A glutamate that directly follows a proline gives this site its most distinctive feature: a negative charge beside a rigid, nonpolar ring. The target is a thioredoxin from the Bacteroidota/Chlorobiota group, and the sequence shown may be one domain of it. The binder is an antibody Fv with a heavy chain (HC) and a light chain (LC).

Target sequence: MEEIKSIDKNGLTLGYFSTPDCNVCKTLKPKVKELLGTRYPEVKFLYVDVSNDRELAAQLNVFAVPTLILFADGKESFRMSRFVGLDELGDKIGRIYNLYF

Starting design: VH: EVQLQESGPSLVKPSQTLSLTCSVTGDSVTRLGWSWIRKFPGNKLEYMGYISRIGNTVYHPSLKSRISITRDTSKNQHYLQLSSVTTEDTATYYCANLRRDYWGEGTLVTVSA VL: DIVLTQSPATLSVTPGDSVSLSCRASQSVSSYLHWYQQKSHESPRLLIKYASTSLSGIPSRFSGSGSGTDFTLSINSVETEDFGMYFCQQGYMYPYTFGGGTKLEIK

Structure prediction before any mutation:
Amino acid sequence: MEEIKSIDKNGLTLGYFSTPDCNVCKTLKPKVKELLGTRYPEVKFLYVDVSNDRELAAQLNVFAVPTLILFADGKESFRMSRFVGLDELGDKIGRIYNLYF
Amino acid sequence: EVQLQESGPSLVKPSQTLSLTCSVTGDSVTRLGWSWIRKFPGNKLEYMGYISRIGNTVYHPSLKSRISITRDTSKNQHYLQLSSVTTEDTATYYCANLRRDYWGEGTLVTVSA
Amino acid sequence: DIVLTQSPATLSVTPGDSVSLSCRASQSVSSYLHWYQQKSHESPRLLIKYASTSLSGIPSRFSGSGSGTDFTLSINSVETEDFGMYFCQQGYMYPYTFGGGTKLEIK
Repeated sequence: MEEIKSIDKNGLTLGYFSTPDCNVCKTLKPKVKELLGTRYPEVKFLYVDVSNDRELAAQLNVFAVPTLILFADGKESFRMSRFVGLDELGDKIGRIYNLYF
Repeated sequence: EVQLQESGPSLVKPSQTLSLTCSVTGDSVTRLGWSWIRKFPGNKLEYMGYISRIGNTVYHPSLKSRISITRDTSKNQHYLQLSSVTTEDTATYYCANLRRDYWGEGTLVTVSA
Repeated sequence: DIVLTQSPATLSVTPGDSVSLSCRASQSVSSYLHWYQQKSHESPRLLIKYASTSLSGIPSRFSGSGSGTDFTLSINSVETEDFGMYFCQQGYMYPYTFGGGTKLEIK
């Protein structure tokens, strides 16, 4: 799964907000990328280290990690923070994905 | 009206690379992702792979070492390459978008010495 | 890979009969199960998407049901144009897979 550097104004992007010292984030990230690669290959993956990009995190009101935000054409569709279940994430992405594509 | 048309050789020798073109008319190839599916003798369908709008590819694991799906957005086409073919690759090959139920007419490719 | 097992392999019927075609998945595909018809010398045609949603222009005699691992395509009062192959396909995760098919033929 290819990582992008900014929120694309077109298509679907899942923003993954993290820090290097977040052990939960490190464990969750590869599972999220696998979910996208196997179920949602049209979704772009954006990784953000909030310790290196505090302005973006503040602009998006990201106050906890992990935080995952799905953007549709650059607009937030939903977010999940802290306790992210992969089944719930997959279901939420699927609802948007199936309508968008 | 969206139309898909497969083109390429109908006969390929073992060990060669099978190359097929899917031409898309009536819509832009960049608006959708595209699949290749083949039907073997005996009516078995196999999903070969997918290229997304953003260029991500997903391939059937059994084909991963031999398959390449690419596109040329300026020509409104996408392509299948399958290397090192054997007689077991004899099939009718379709390009498709499953979500929209778009299918080409299919093209029979026979792999024979 | 998610294996889809269709049964029966062949269904011999008289026009007017009502039939059910089975598709069983090796693991849950939620509702991401689709049904295709393929007649001789034609490309596949989508009949039912997401287990139970009919496509526009599909006769009402076709219906789908099920979720998870067990799915059914029902045809009420088979017509002569319905004979051909029927495939289920899971769209839950890549690689997508097709069932082995059910041949619907005249008795």

Residues are numbered sequentially along each chain, and those without an HC or LC label belong to the target. The glutamate is E42 and the proline P41. Around them lie E2, T38, R39, Y40, G94, Y97, N98 and F101. In the starting design, HC Y50, S52, R53, N56 and V58 contacted the P41–E42 loop, while HC I54 packed on K44. HC R99 contacted Y97, N98 and F101. On the light chain, Y32 and Y50 met N98, Y92 met R39, and Y94 met T38 and P41.

All structures and changes in binding were computed, not measured. Each design was compared with the reference, the best design up to that point, which at first was the starting design.

Design 1: LC Y92F

LC Y92F left predicted affinity essentially unchanged, and the reference stayed as it was. LC Y92 packed on the target's R39 and hydrogen-bonded to it through both backbone and side chain. Phenylalanine kept the packing and the backbone bond but lost the hydroxyl's contribution. That side-chain bond probably adds little here, since the other contacts with R39 remained.

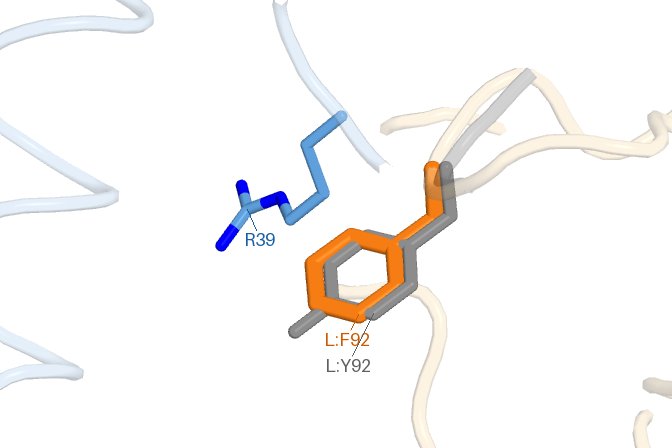
Close-up of LC Y92F with the target's R39; the old side chain is gray, the new one orange and the target's residues blue. Here and below, any dashes link polar atoms that lie close in one sampled model; a bond that most other predictions lack is treated as absent in the text.

Design 2: HC I54S

HC I54S outperformed the reference in silico and became the new reference. The isoleucine had packed on the target's K44, a charged partner for a greasy side chain. The serine instead packed on E2 and hydrogen-bonded to it. A small polar residue probably suits this charged edge of the site better than a nonpolar one.

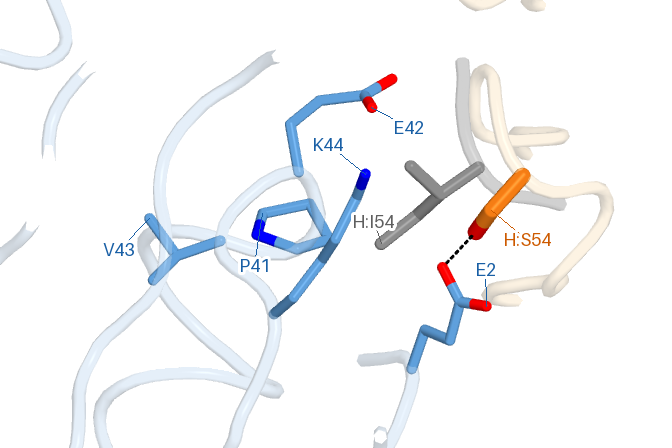
Close-up of HC I54S with the target's E2, P41, E42, V43 and K44.

Design 3: HC R99H

With HC R99H, predicted affinity fell sharply, so the reference kept its arginine. HC R99 had packed on the target's Y97 and F101 and hydrogen-bonded to N98. The histidine made only marginal contact with these three residues. Its shorter side chain likely could not replace the arginine's combination of length and polarity.

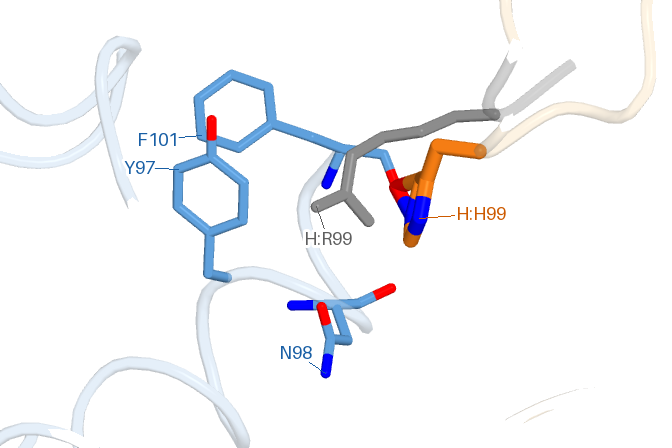
Close-up of HC R99H with the target's Y97, N98 and F101.

Design 4: LC Y32F

LC Y32F underperformed the reference by a wide margin in silico and was not kept. LC Y32 had hydrogen-bonded to the target's N98. Phenylalanine packed on G94 and N98 but could not make that bond, and LC M93 gained packing on R39. The added packing evidently did not compensate, which suggests that the tyrosine's hydroxyl matters beside the polar N98.

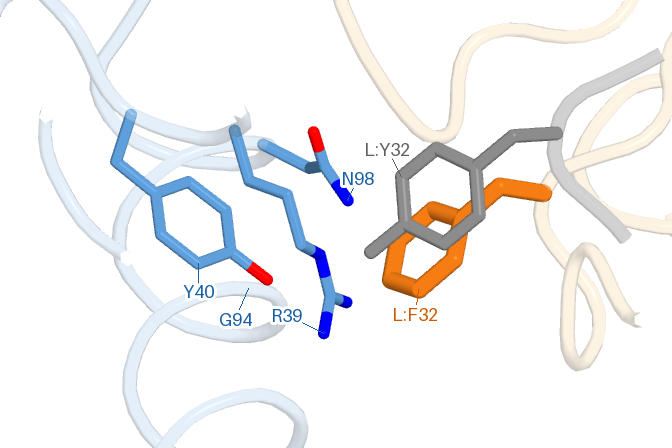
Close-up of LC Y32F with the target's R39, Y40, G94 and N98.

Design 5: HC R53Y

HC R53Y caused a large fall in predicted affinity, and the reference was unchanged. HC R53 had formed a salt bridge with the target's E42, hydrogen-bonded to it through its backbone, and packed on E42 and F101. Tyrosine kept only the packing. Elsewhere, HC S54 lost its packing on E2 and LC Y32 its hydrogen bond to N98. Loss of the positive charge facing E42 is a likely contributor, though the wider losses may also have counted.

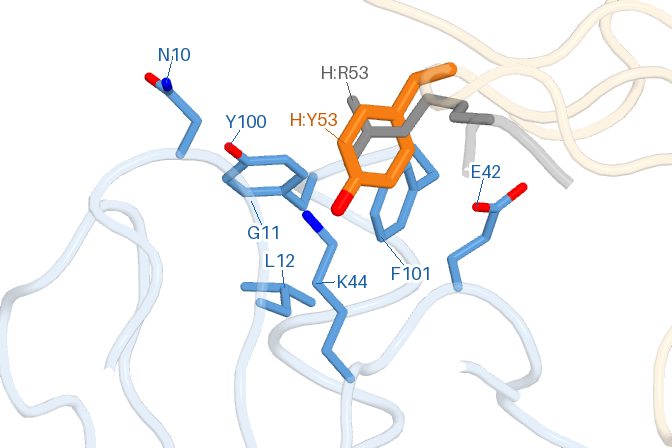
Close-up of HC R53Y with the target's N10, G11, L12, E42, K44, Y100 and F101.

Design 6: LC M93V

LC M93V performed on a par with the reference in silico and was not carried forward. The methionine had packed on the target's T38, whereas the valine packed on R39. Both side chains are nonpolar, and the exchange of one packing contact for another may explain why the prediction hardly moved.

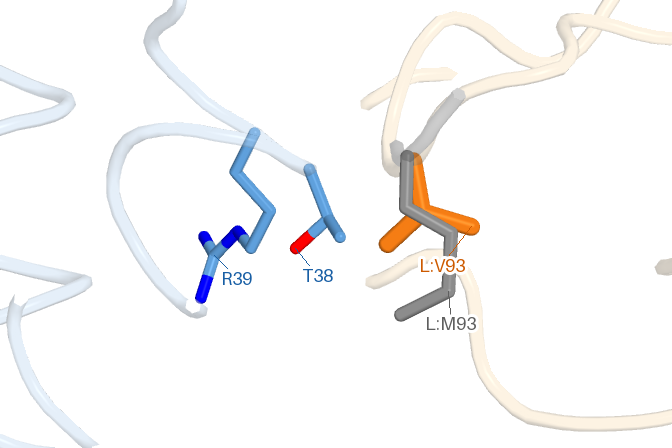
Close-up of LC M93V with the target's T38 and R39.

Design 7: LC Y32H

LC Y32H far underperformed the reference in silico, so the tyrosine stayed. LC Y32 hydrogen-bonded to the target's N98, but the histidine could not be placed with confidence, and its contacts cannot be read reliably. Histidine is polar and aromatic, yet smaller than tyrosine and without its hydroxyl. Those general properties were apparently not enough to replace it.

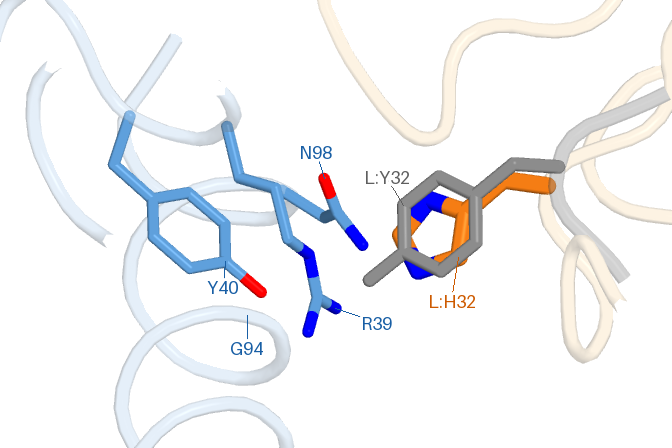
Close-up of LC Y32H with the target's R39, Y40, G94 and N98.

Design 8: HC S54N

HC S54N lowered predicted affinity, and the reference retained its serine. Both residues packed on the target's E2 and hydrogen-bonded to it, so the listed contacts do not explain the result. Asparagine is larger than serine, but whether its size was the cause remains open.

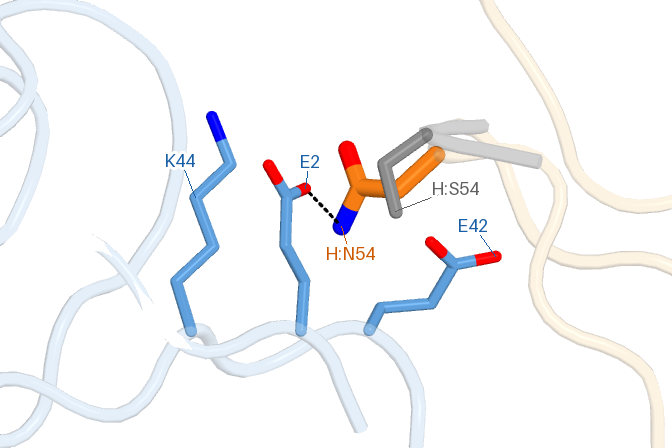
Close-up of HC S54N with the target's E2, E42 and K44.

Design 9: LC Y50K

LC Y50K underperformed the reference in silico and was set aside. The tyrosine had packed on the target's N98, while the lysine scarcely reached it. A flexible, charged chain is probably a poor substitute for a broad aromatic ring at this spot, where the model showed no acidic partner for it.

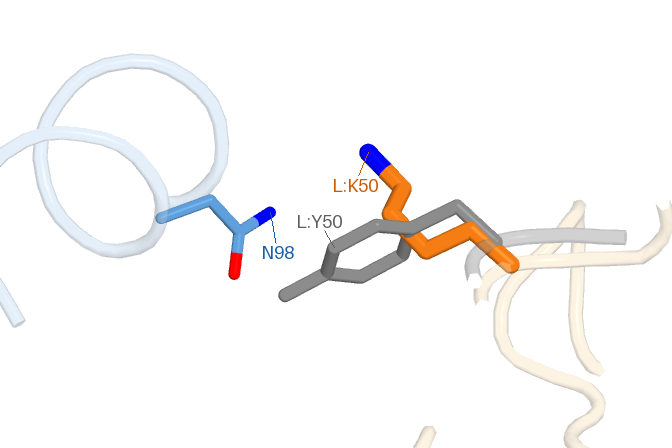
Close-up of LC Y50K with the target's N98.

Design 10: LC Y94L

Predicted affinity rose with LC Y94L, which was carried into the new reference alongside HC S54. The backbone-to-backbone hydrogen bond with the target's T38 survived the change. LC Y94 had packed on P41, and leucine packed on both T38 and P41. Elsewhere, HC N56 gained a hydrogen bond to the backbone of M1, while HC Y50 lost packing on E42 and HC R99 lost packing on F101. Leucine's nonpolar side chain plausibly suits the proline, although the shifts elsewhere leave the cause uncertain.

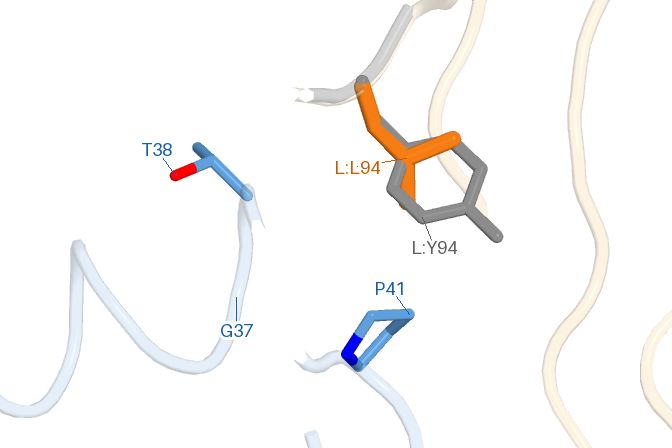
Close-up of LC Y94L with the target's G37, T38 and P41.

Design 11: HC R99H

HC R99H, now tried in the updated reference, again underperformed in silico and was rejected. The arginine packed on the target's Y97 and hydrogen-bonded to N98. The histidine held no steady contact with the target at all. As before, the likeliest reason is that the shorter side chain could not span the same ground.

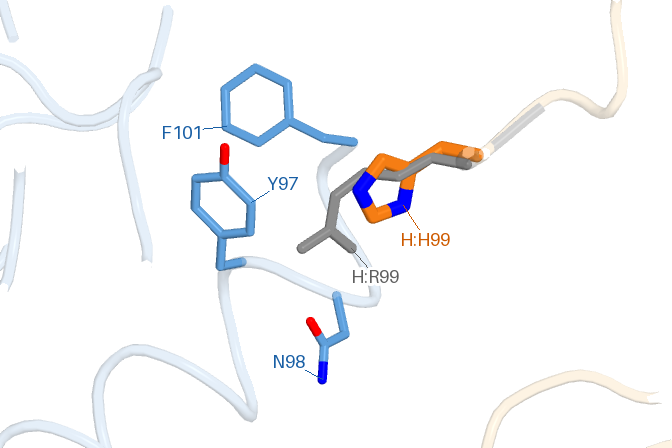
Close-up of HC R99H, in the updated reference, with the target's Y97, N98 and F101.

Design 12: HC Y50F

HC Y50F reduced predicted affinity, leaving the reference as it was. HC Y50 had packed on the target's P41 and hydrogen-bonded to E42. Phenylalanine kept the packing but lost the bond, and LC Y50 also lost a hydrogen bond to N98. The two residues differ only by a hydroxyl, so its loss beside the acidic E42 is a reasonable explanation.

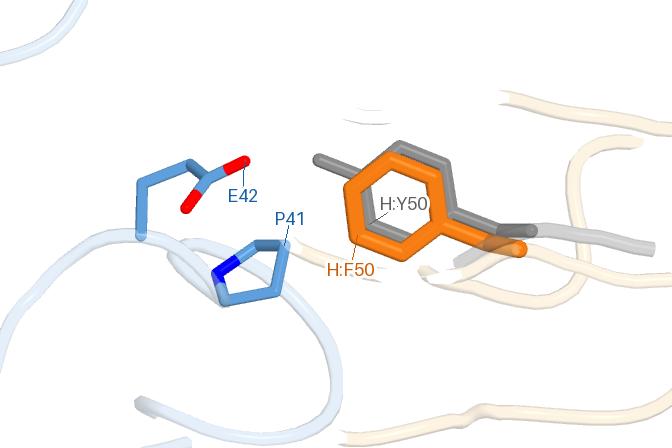
Close-up of HC Y50F with the target's P41 and E42.

Design 13: LC Y32L

LC Y32L underperformed the reference in silico and was not adopted. In this reference, LC Y32 hydrogen-bonded to the target's Y40 and N98. Leucine made only slight contact with N98, and LC Y50 lost its own hydrogen bond there. Leucine has neither an aromatic ring nor a polar group, so it likely could not stand in for tyrosine.

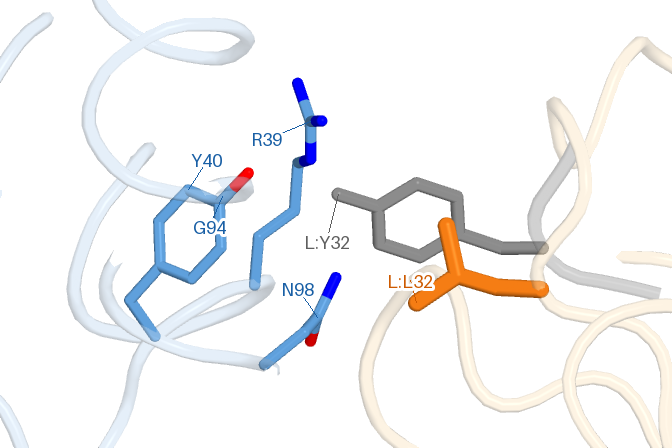
Close-up of LC Y32L with the target's R39, Y40, G94 and N98.

Design 14: HC N56F

HC N56F brought a fall in predicted affinity, and asparagine remained in the reference. The asparagine side chain had hydrogen-bonded to the backbone of the target's M1. Phenylalanine could not, and it made only weak contact with M1 and G37. HC R99 regained packing on F101, but this did not offset the change. A large nonpolar ring with little to pack against is probably a poor fit here.

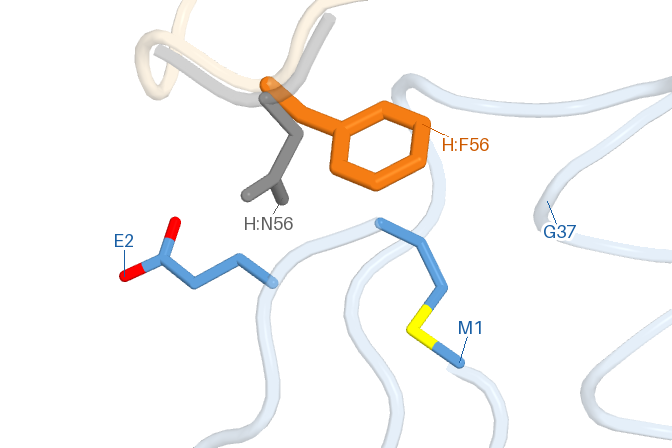
Close-up of HC N56F with the target's M1, E2 and G37.

Design 15: HC S52T

HC S52T outperformed the reference in silico and was carried forward, joining HC S54 and LC L94. The serine had made only faint contact with the target's P41 and E42, whereas the threonine packed on both. HC Y50 also gained packing on E42, HC R53 a salt bridge with E42, and HC S54 a hydrogen bond to E2. In exchange, HC S54 lost its packing on E2 and HC N56 its bond to the M1 backbone. Threonine's extra methyl group probably helped fill the space beside the loop.

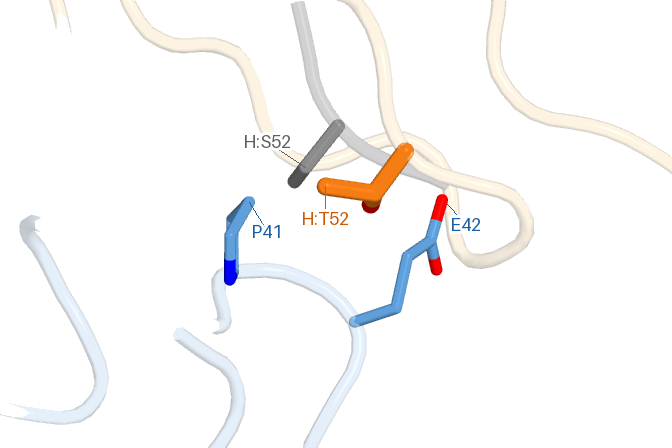
Close-up of HC S52T with the target's P41 and E42.

Design 16: HC Y50F

HC Y50F, repeated in the newest reference, sharply lowered predicted affinity and was discarded. Phenylalanine still packed on the target's P41 and E42 but lost the hydrogen bond to E42. The salt bridge between HC R53 and E42 also disappeared, while HC R53 gained a hydrogen bond to the backbone of N10. The loss of polar contact with E42 again offers the simplest explanation.

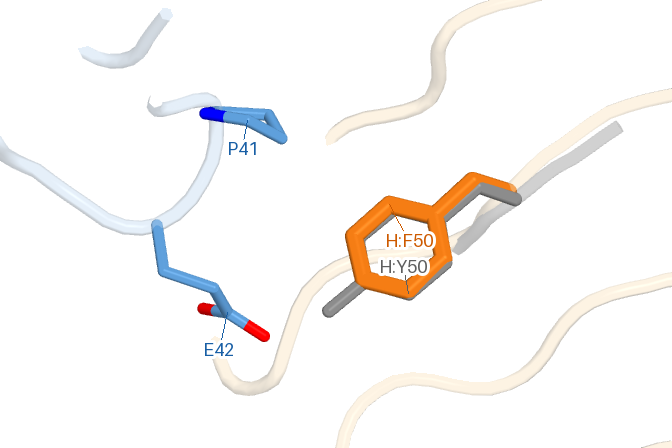
Close-up of HC Y50F, in the newest reference, with the target's P41 and E42.

Design 17: HC G33K

HC G33K greatly underperformed the reference in silico, and the glycine was retained. HC G33 had only grazed the target's E42, and the lysine could not be placed with confidence. Opposite charge alone was evidently not enough to make lysine favorable. Its bulk, where glycine has no side chain, may have been the problem.

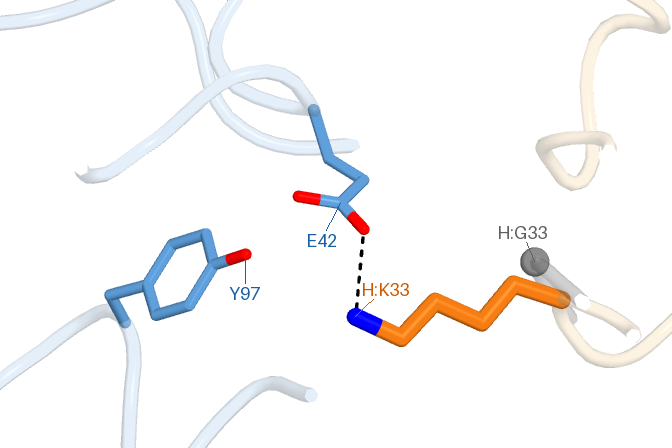
Close-up of HC G33K with the target's E42 and Y97.

Final design

The best design was the reference set by HC S52T. It carried HC I54S, LC Y94L and HC S52T, and its predicted affinity was far above that of the starting design.

Final sequence: VH: EVQLQESGPSLVKPSQTLSLTCSVTGDSVTRLGWSWIRKFPGNKLEYMGYITRSGNTVYHPSLKSRISITRDTSKNQHYLQLSSVTTEDTATYYCANLRRDYWGEGTLVTVSA VL: DIVLTQSPATLSVTPGDSVSLSCRASQSVSSYLHWYQQKSHESPRLLIKYASTSLSGIPSRFSGSGSGTDFTLSINSVETEDFGMYFCQQGYMLPYTFGGGTKLEIK

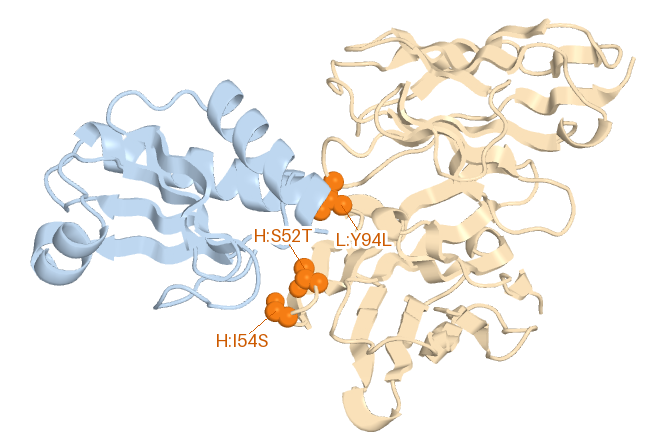
The whole final complex, with the target pale blue, the binder pale orange and the side chains that differ from the start shown as orange spheres.

What this target wants from a binder

The predictions favor a polar, partly aromatic heavy-chain surface around P41 and E42. At HC 50, tyrosine was preferred to phenylalanine in both tests, consistent with a need for ring and hydroxyl together. HC R53 supplies a positive charge to E42, and tyrosine did not replace it. Threonine at HC 52 was favored over serine, probably for its added packing. HC 33 is best left as glycine rather than lysine.

Near E2, small and polar is the favored pattern: serine at HC 54 was preferred to both isoleucine and asparagine, though the contacts do not explain the second preference. At HC 56, the predictions disfavored phenylalanine. The asparagine's bond to M1 seems dispensable, however, because it was absent from the best design.

Around N98, the binder needs side chains that combine reach with polarity. HC R99 was preferred to histidine twice, and LC Y32 to phenylalanine, histidine and leucine. LC Y50 was preferred to lysine, which suggests keeping an aromatic residue there.

At LC 94, leucine was favored over tyrosine beside T38 and P41, though contacts shifted elsewhere too. LC 92 and LC 93 look more tolerant: phenylalanine and valine, respectively, made no clear difference. Overall, the predictions advise against removing the polar groups that meet E42 and N98, and against placing bulky or nonpolar side chains where small or polar ones already fit.